Researcher: The target is a reactive intermediate/imine deaminase from an unclassified member of the Syntrophobacteraceae, and the binder is a nanobody. Residues are numbered sequentially along each chain.
Target sequence: MGLVSVQTQRAPAAVGPYSRAIQAGPWLFVSGQIGLQPGAADLVSADFSAQTRQVLANLGAILADSGYALTDVVAVDAFLMDLGRFAVFNEIYAAFFGDHRPARAAVEVKALPKGAQIEIKCVAYRA
Starting nanobody, our first template: EVQLVESGGGLVQAGGSLRLSCVASGITLSLGAMAWYRQPPGNERDWVATIIGSSTDYADSVKGRFTVSRDNAKNTLYLQMNSLEPEDTATYYCWDFRYGIWGQGTLVTVSS

Co-folded model of the target and the binder:
């Protein structure tokens, strides 16, 4: 069983010694995304909502380039700098996933790369 | 089967406007996140804009000139393009994040 790294131009390139995603058989493990625009070194904005939308768009692009739909996502981990923004996060998250409801954790963290306000990681499965 | 069909492209002079449409068929119970991309001749596809719910985000190159909207009753995504420049010449594609599908594209040519 081989591992395959995923490449895409529709999401930011990896900025360190890791893959954007690894496919292991039917499983896809997507690295945590922060709110960088594709091709940009910086966050899309200081605004939490804008970062959240960009993070989700980046995840979606990686999934699509790997041959996975959002409905294949089974688990989501969200890392927020401030859980006081959880309701805003939920609203944007729900608009993105529609009726699909992956298993999810959301936690408050002390810091994120590049001073980001949110990072989201996910796992997808397609038999 | 879910399909996306773009239309509204054509030849327009610099400074002009066009409105592109992307009609989804094959039924989506709710509209999720969608995007517009464009592929200039001989180049890779570039991100143009994303809509999640009612919120929109734009690439710097089009911000202030392009507006994304959608009409859920018509199952249609729109791209209003104003103040067009020759650099906007490209085939424009809509993209649905949920199903991971592209439309066929609609060509926009902006002449001097």
């Amino acid at each position: 069983m081989g591992l395959v790294s995923v490449q895409t131009q529709r999401a930011p390139a990896a900025v360190g010694p890791y893959s954007r995603a690894i496919q292991a058989g039917p499983w896809l493990f997507v690295s945590g995304q922060i709110g960088l625009q594709p091709g940009a070194a910086d966050l899309v904005s200081a605004d939490f909502s804008a970062q959240t939308r960009q993070v989700l768009a980046n995840l979606g692009a990686i999934l699509a380039d790997s041959g996975y739909a959002l409905t294949d996502v089974v688990a989501v981990d969200a890392f927020l700098m401030d859980l006081g923004r959880f309701a805003v996060f939920n609203e944007i998250y729900a608009a993105f996933f529609g009726d699909h409801r992956p298993a999810r954790a959301a936690v408050e963290v002390k810091a994120l790369p590049k001073g980001a306000q949110i990072e989201i990681k996910c796992v997808a499965y397609r038999a | 089967e879910v399909q996306l069909v773009e239309s509204g492209g054509g030849l327009v002079q610099a400074g002009g406007s066009l409105r592109l449409s992307c009609v989804a068929s094959g039924i989506t119970l709710s509209l999720g996140a969608m995007a517009w991309y464009r592929q200039p001749p001989g180049n890779e596809r570039d991100w143009v804009a994303t809509i999640i719910g009612s919120s929109t985000d734009y690439a710097d190159s089009v911000k202030g000139r392009f507006t994304v909207s959608r009409d859920n009753a018509k199952n249609t995504l729109y791209l209003q393009m104003n103040s067009l420049e020759p650099e906007d010449t490209a085939t424009y594609y809509c993209w649905d994040f949920r199903y991971g599908i592209w439309g066929q594209g609609t060509l926009v040519t902006v002449s001097s």
All structures and binding effects here are computed estimates from models, and no experiment has tested them.

Researcher: The first round is p.Ala33Leu, in CDR1. What does the larger aliphatic side chain do?

Modeller: It is expected to reduce affinity strongly, so the template stays as it is. The binder's Ala33 rests against the target's Phe96, whereas Leu33 has no reliably modelled placement. The likely problem is size: leucine may be too bulky here.

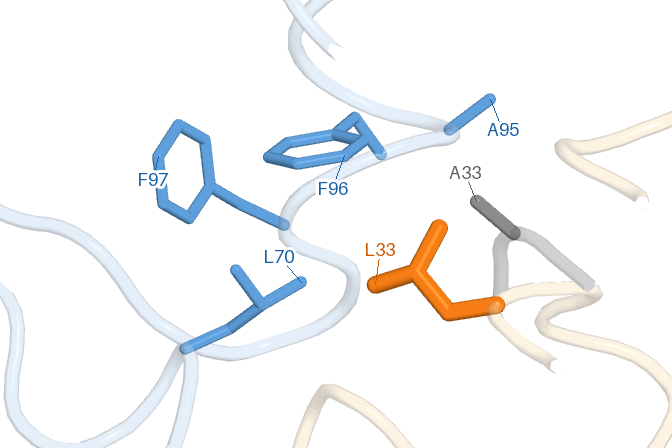
Modelled close-up of p.Ala33Leu, with the old side chain in gray, the new one in orange and target residues Leu70, Ala95, Phe96 and Phe97 in blue. In every panel, a dashed line is a polar contact in that particular model; a bond that most other predictions lack is treated as absent in the text.

Researcher: Next is p.Phe97Tyr in CDR3, which keeps the ring and adds a hydroxyl.

Modeller: It is predicted to be damaging, and the template is unchanged. The binder's Phe97 sits against Ala57, Gly60 and Phe96 of the target, a largely nonpolar patch. The model can't place Tyr97 with confidence. Perhaps the added polar group is unwelcome in those surroundings.

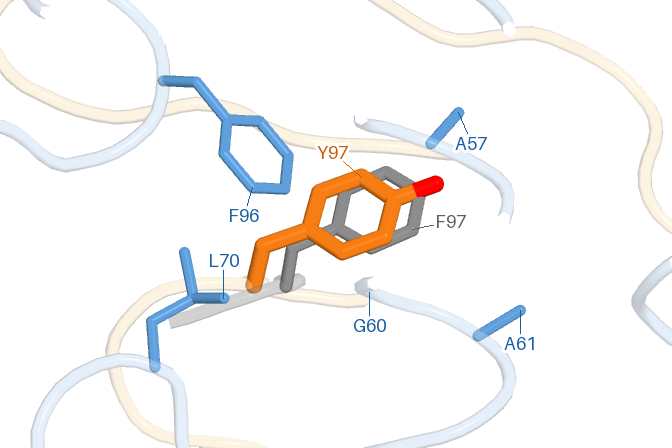
Modelled close-up of p.Phe97Tyr near target residues Ala57, Gly60, Ala61, Leu70 and Phe96.

Researcher: What about p.Thr56Val in CDR2, a swap of similar size that removes a hydroxyl?

Modeller: This one is predicted to be advantageous, and it joins the template. Thr56 only grazes the target's Arg53, and Val56 makes no lasting contact at all. The contacts therefore don't explain the gain.

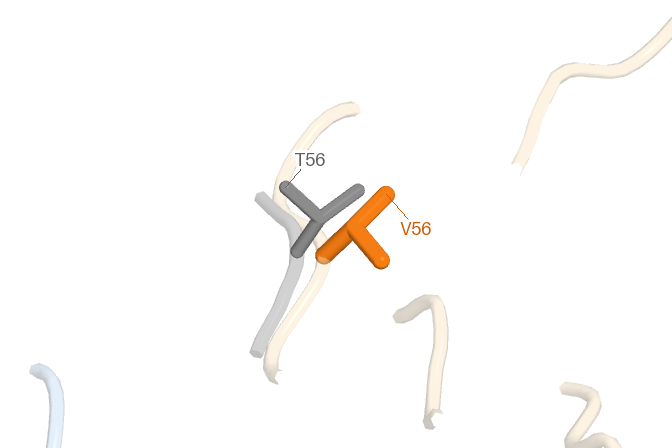
Modelled close-up of p.Thr56Val, with no target residue near enough to be drawn.

Researcher: The following round pairs p.Leu31Phe in CDR1 with p.Ile52Tyr in CDR2, so two aliphatic residues become aromatic.

Modeller: The pair is expected to be a far weaker binder, and neither mutation is kept. Leu31 has only a fleeting contact with the target's Gly98, while Ile52 lies against Arg53, Ala95 and Phe96. Neither replacement is placed reliably. The added bulk may be hard to fit, but the round can't say which mutation does the harm.

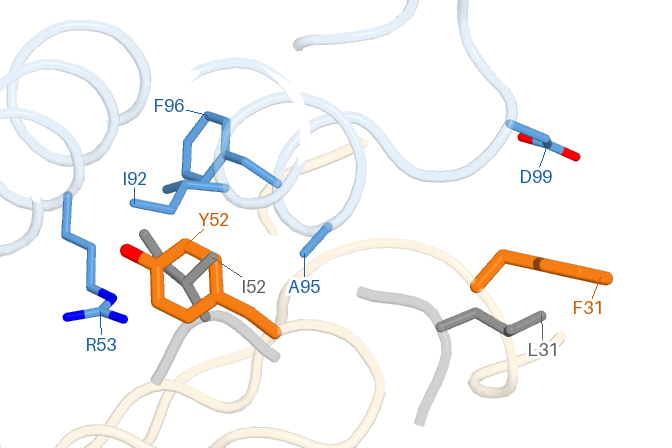
Modelled close-up of p.Leu31Phe and p.Ile52Tyr near target residues Arg53, Ile92, Ala95, Phe96 and Asp99.

Researcher: Back to CDR3, with p.Phe97Gln. Can a polar amide replace the ring?

Modeller: The prediction is a large loss of affinity, so the template keeps phenylalanine. In the current template the binder's Phe97 touches the target's Leu70 as well as Ala57, Gly60 and Phe96. Gln97 has no dependable position among them. A polar, non-aromatic chain is probably a poor match for these mostly nonpolar neighbours.

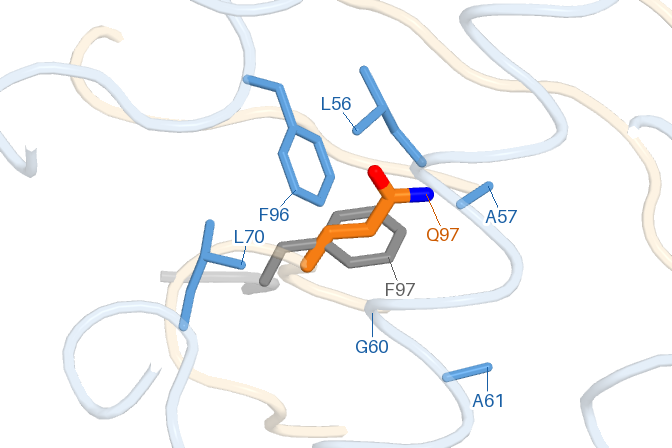
Modelled close-up of p.Phe97Gln near target residues Leu56, Ala57, Gly60, Ala61, Leu70 and Phe96.

Researcher: Now two mutations together: p.Asp57Val in CDR2, which removes a negative charge, and p.Phe97Asp in CDR3, which introduces one.

Modeller: Together they are predicted to be severely damaging, and the template stands. Asp57 forms a salt bridge with the target's Arg53, which valine cannot do. Asp97 would put a charge where Phe97 meets Ala57, Gly60, Leu70 and Phe96. Neither new residue is confidently placed, and the two effects can't be separated.

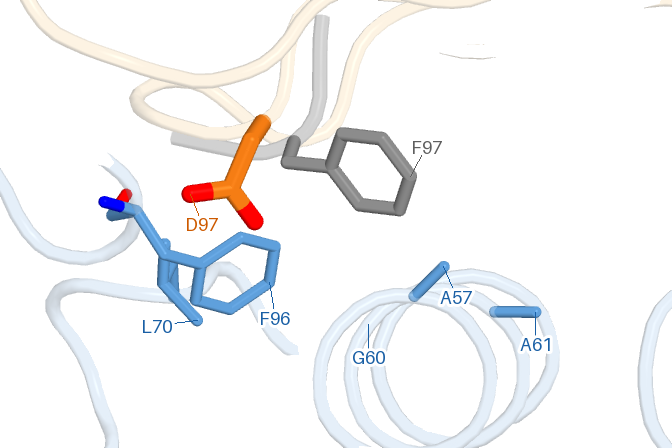
Modelled close-up of p.Phe97Asp, from the round with p.Asp57Val, laid onto the earlier design's pose near target residues Ala57, Gly60, Ala61, Leu70 and Phe96.

Researcher: Then p.Ile52Gln, alone this time, in CDR2.

Modeller: It is expected to be a much weaker binder, and isoleucine stays. Ile52 packs against the target's Arg53, Ala95 and Phe96, while Gln52 finds no trustworthy pose. Swapping a greasy side chain for a polar one plausibly costs nonpolar contact.

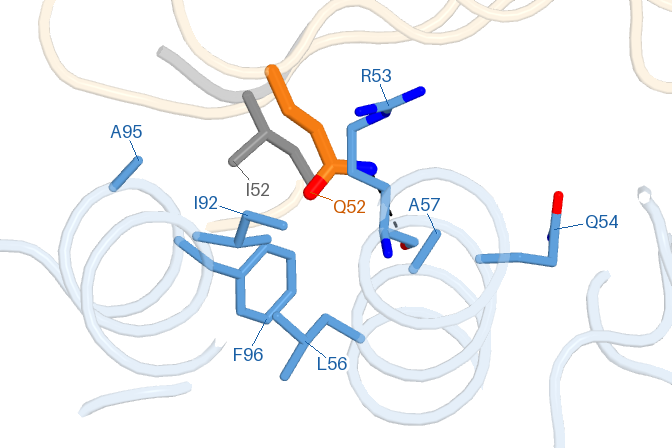
Modelled close-up of p.Ile52Gln near target residues Arg53, Gln54, Leu56, Ala57, Ile92, Ala95 and Phe96.

Researcher: Position 33 returns with p.Ala33Gly, which goes smaller instead of larger.

Modeller: This is predicted to be tolerated, with affinity about level, so the template keeps alanine. Ala33 packs on the target's Phe96; Gly33 just brushes Ala95 and Phe96. The methyl group seems to contribute little.

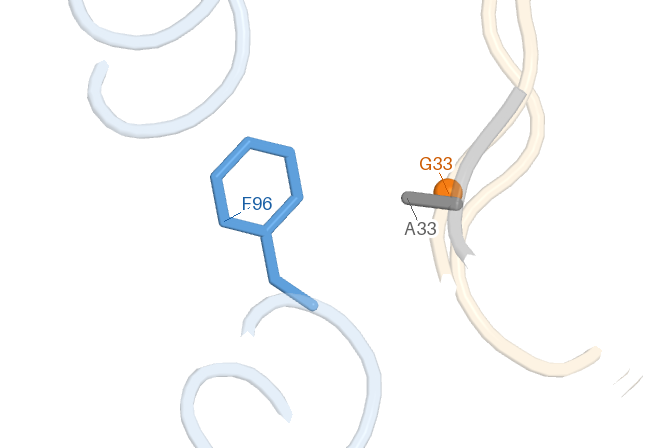
Modelled close-up of p.Ala33Gly near target residue Phe96.

Researcher: And p.Ser55Gly in CDR2, which removes a small polar side chain?

Modeller: Affinity is expected to improve, and Gly55 enters the template. Ser55 rests on the target's Arg53, while Gly55 barely reaches it. A contact shrinks as the prediction improves, so the contacts offer no explanation.

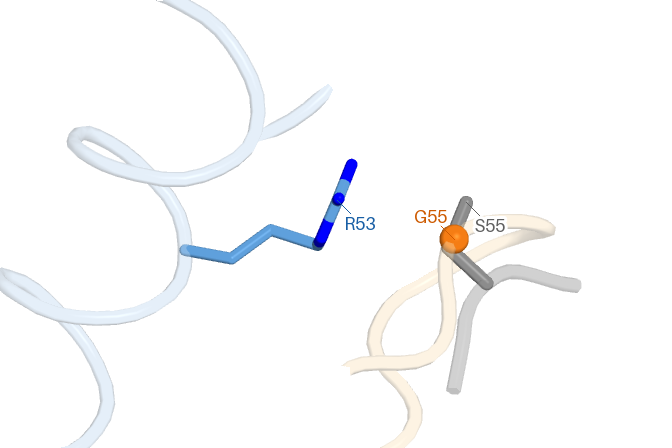
Modelled close-up of p.Ser55Gly near target residue Arg53.

Researcher: The next round combines p.Gly32Arg in CDR1 with p.Gly100Ala in CDR3.

Modeller: The combination is predicted to be advantageous, and both mutations are carried forward. Gly32 hardly touches the target's Ala95, but Arg32 packs against it. Ala100 keeps only the slight contact with Ala64 that Gly100 had. Elsewhere, the binder's Trp47 now meets Pro38 and Asp57 meets Ala50, while a backbone hydrogen bond between the binder's Arg98 and the target's Leu70 disappears. Arginine's longer side chain may help by adding contact, but the credit can't be divided.

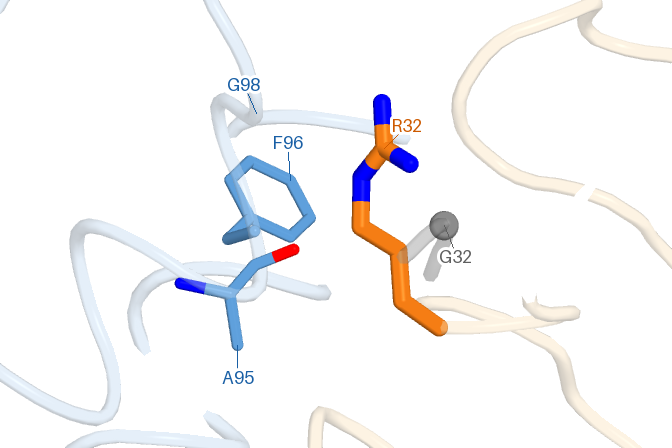
Modelled close-up of p.Gly32Arg, from the round with p.Gly100Ala, near target residues Ala95, Phe96 and Gly98.

Researcher: With that template, is p.Phe97Val any better suited? It stays nonpolar but loses the ring.

Modeller: No, it is expected to reduce affinity greatly, and it is not adopted. Val97 still packs on the target's Gly60, Leu70 and Phe96 but loses Ala57, and the binder's Trp47 gains contact with Gln37. Being nonpolar is apparently not enough; the smaller side chain also lacks the aromatic surface.

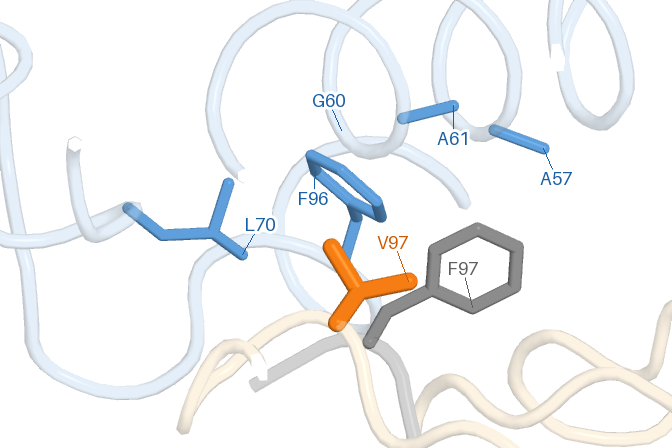
Modelled close-up of p.Phe97Val near target residues Ala57, Gly60, Ala61, Leu70 and Phe96.

Researcher: Next come p.Ile52His and p.Gly53Ser, neighbours in CDR2.

Modeller: As a pair they are predicted to be highly damaging, and the template is untouched. Ile52 packs on the target's Arg53, Ala95 and Phe96, and Gly53 lightly touches Ala95. Neither His52 nor Ser53 settles convincingly. Both changes add polarity, which may suit this surface badly, though their shares remain unknown.

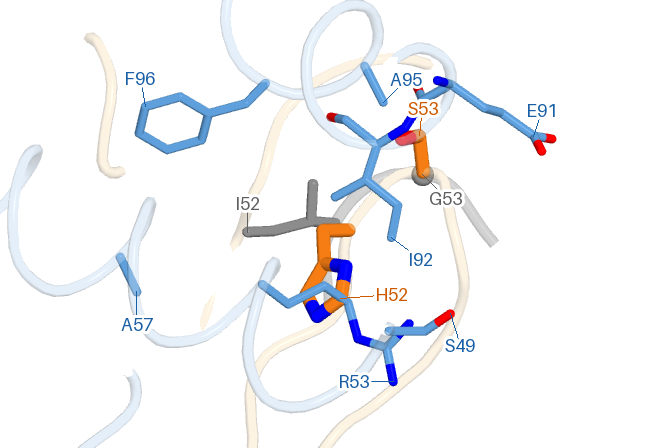
Modelled close-up of p.Ile52His and p.Gly53Ser laid onto the earlier design's pose near target residues Ser49, Arg53, Ala57, Glu91, Ile92, Ala95 and Phe96.

Researcher: Another pair: p.Asp57Leu in CDR2 and p.Phe97His in CDR3.

Modeller: The pair is expected to be a far weaker binder, so both original residues remain. Asp57 packs on the target's Ala50 and pairs with Arg53; Leu57 packs on Arg53 and Gln54 without the salt bridge. His97 touches Gly60 and Leu70 but misses Ala57 and Phe96. The model also gains a hydrogen bond from the backbone of Ile52 to Arg53 and a salt bridge between the binder's Arg98 and the target's Asp99. These don't offset the predicted loss, which may reflect the missing charge pair, the poorer ring contact or both.

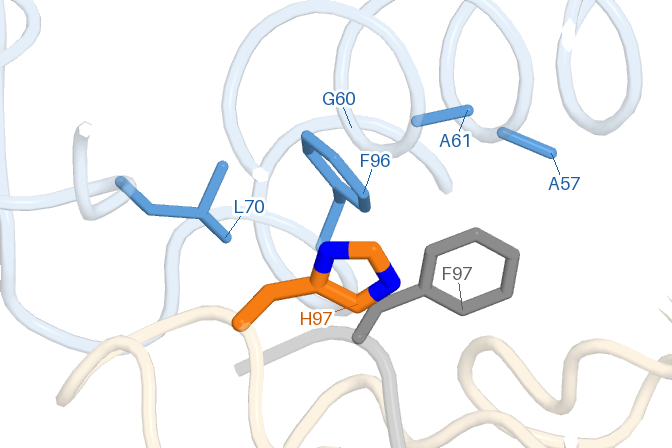
Modelled close-up of p.Phe97His, from the round with p.Asp57Leu, near target residues Ala57, Gly60, Ala61, Leu70 and Phe96.

Researcher: What happens with p.Leu29Ser in CDR1, a greasy residue made small and polar?

Modeller: It is predicted to be advantageous and becomes part of the template. Neither Leu29 nor Ser29 holds a steady contact with the target. The model does gain a hydrogen bond between the binder's Glu44 and the target's Gln9, but how a change at position 29 would produce it is unclear.

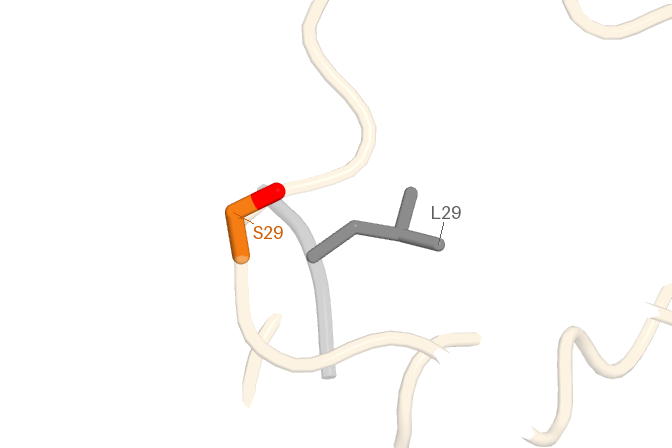
Modelled close-up of p.Leu29Ser, with no target residue near enough to be drawn.

Researcher: Position 97 again, with p.Phe97Ser.

Modeller: Affinity is expected to fall sharply, and the template keeps its phenylalanine. The ring's packing on the target's Ala57, Gly60 and Phe96 shrinks to a faint touch on Leu70 and Phe96. Arg32 gains a side-chain hydrogen bond to the backbone of Phe96, and Ala100 packs on Ala64, yet neither rescues the prediction. Serine is probably too small and polar to replace the ring.

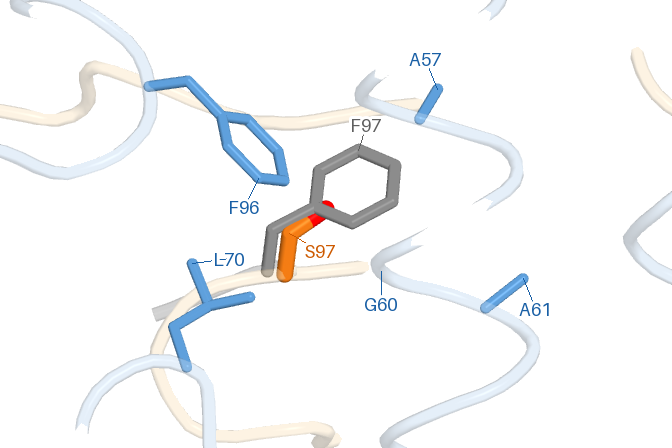
Modelled close-up of p.Phe97Ser near target residues Ala57, Gly60, Ala61, Leu70 and Phe96.

Researcher: Does p.Gly55Ser, which restores the original CDR2 residue, matter in the present template?

Modeller: It is predicted to be severely damaging, so glycine stays. Ser55 regains packing on the target's Arg53, as does Asp57, and Ala100 packs on Ala64. Against that, Asp57 leaves Ala50 and the hydrogen bond between Glu44 and Gln9 is lost. Those losses may contribute, but the mixed contacts don't account for so large a drop.

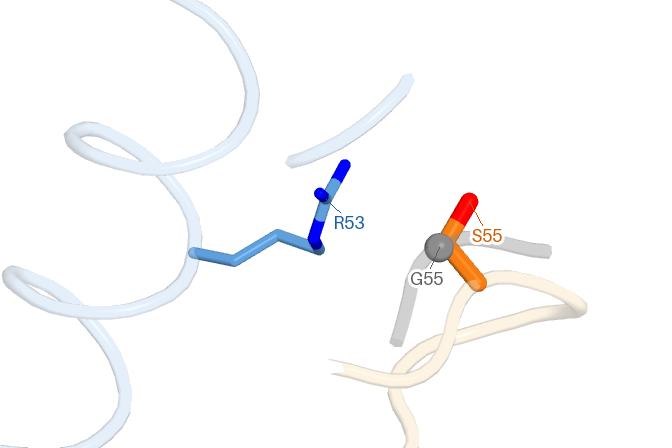
Modelled close-up of p.Gly55Ser near target residue Arg53.

Researcher: Now p.Asp57Tyr, on its own in CDR2.

Modeller: It is expected to be a much weaker binder, and aspartate is retained. Asp57 packs on the target's Ala50 and forms a salt bridge with Arg53. Tyr57 lacks a credible placement and carries no negative charge to pair with that arginine, a plausible reason for the loss.

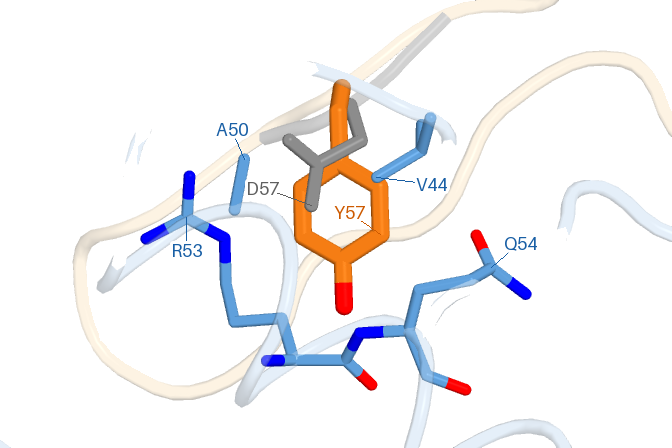
Modelled close-up of p.Asp57Tyr laid onto the earlier design's pose near target residues Val44, Ala50, Arg53 and Gln54.

Researcher: And p.Ile52Asn, also in CDR2?

Modeller: The prediction is again a large drop in affinity, and the template does not change. Ile52 packs on the target's Arg53, Ala95 and Phe96; Asn52 cannot be positioned confidently. A shorter, polar side chain likely gives up nonpolar contact.

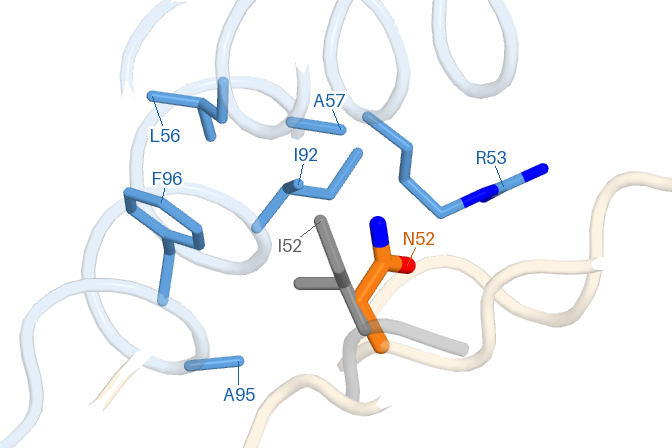
Modelled close-up of p.Ile52Asn laid onto the earlier design's pose near target residues Arg53, Leu56, Ala57, Ile92, Ala95 and Phe96.

Researcher: Which design is the overall best, then?

Modeller: It is the template formed at p.Leu29Ser, which also carries p.Gly32Arg, p.Ser55Gly, p.Thr56Val and p.Gly100Ala. It is predicted to bind far more strongly than the starting nanobody. In its model, the side chain of Arg32 hydrogen-bonds to the backbone of the target's Ala95 and Phe97.
Best design: EVQLVESGGGLVQAGGSLRLSCVASGITSSLRAMAWYRQPPGNERDWVATIIGSGVDYADSVKGRFTVSRDNAKNTLYLQMNSLEPEDTATYYCWDFRYAIWGQGTLVTVSS

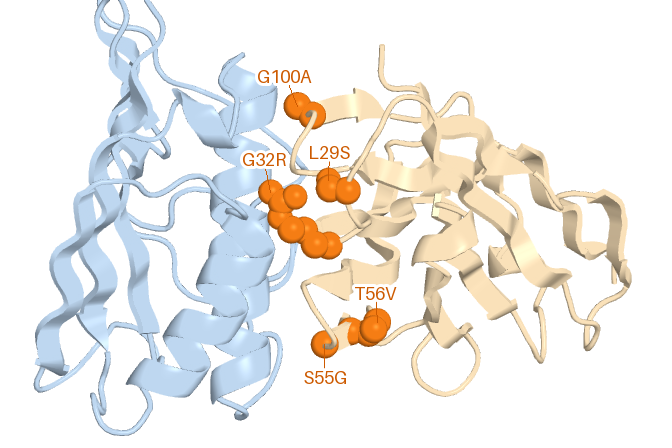
The modelled complex, with the target in pale blue, the nanobody in pale orange and the side chains that differ from the start as orange spheres.

Researcher: What does this target want from a binder?

Modeller: The predictions favor phenylalanine at binder position 97, facing Ala57, Gly60 and Phe96. Tyrosine, valine, glutamine and serine each do worse alone; aspartate and histidine fail only in pairs, so their own effects are less certain. Position 52 favors isoleucine against Arg53, Ala95 and Phe96. Avoid glutamine or asparagine there, and treat tyrosine and histidine with caution, since they were tried with partners.

Position 57 favors aspartate, whose negative charge pairs with Arg53. Tyrosine fails alone, while valine and leucine appear only in losing pairs. Position 33 wants something small: alanine and glycine are about equal, and leucine is too much. Position 55 favors glycine over serine, for reasons the contacts leave open.

Arginine at 32 looks useful beside Ala95, but it arrived with alanine at 100, so their contributions remain joined. Valine at 56 and serine at 29 are favored without steady contacts of their own. More contact, then, is not always a better prediction.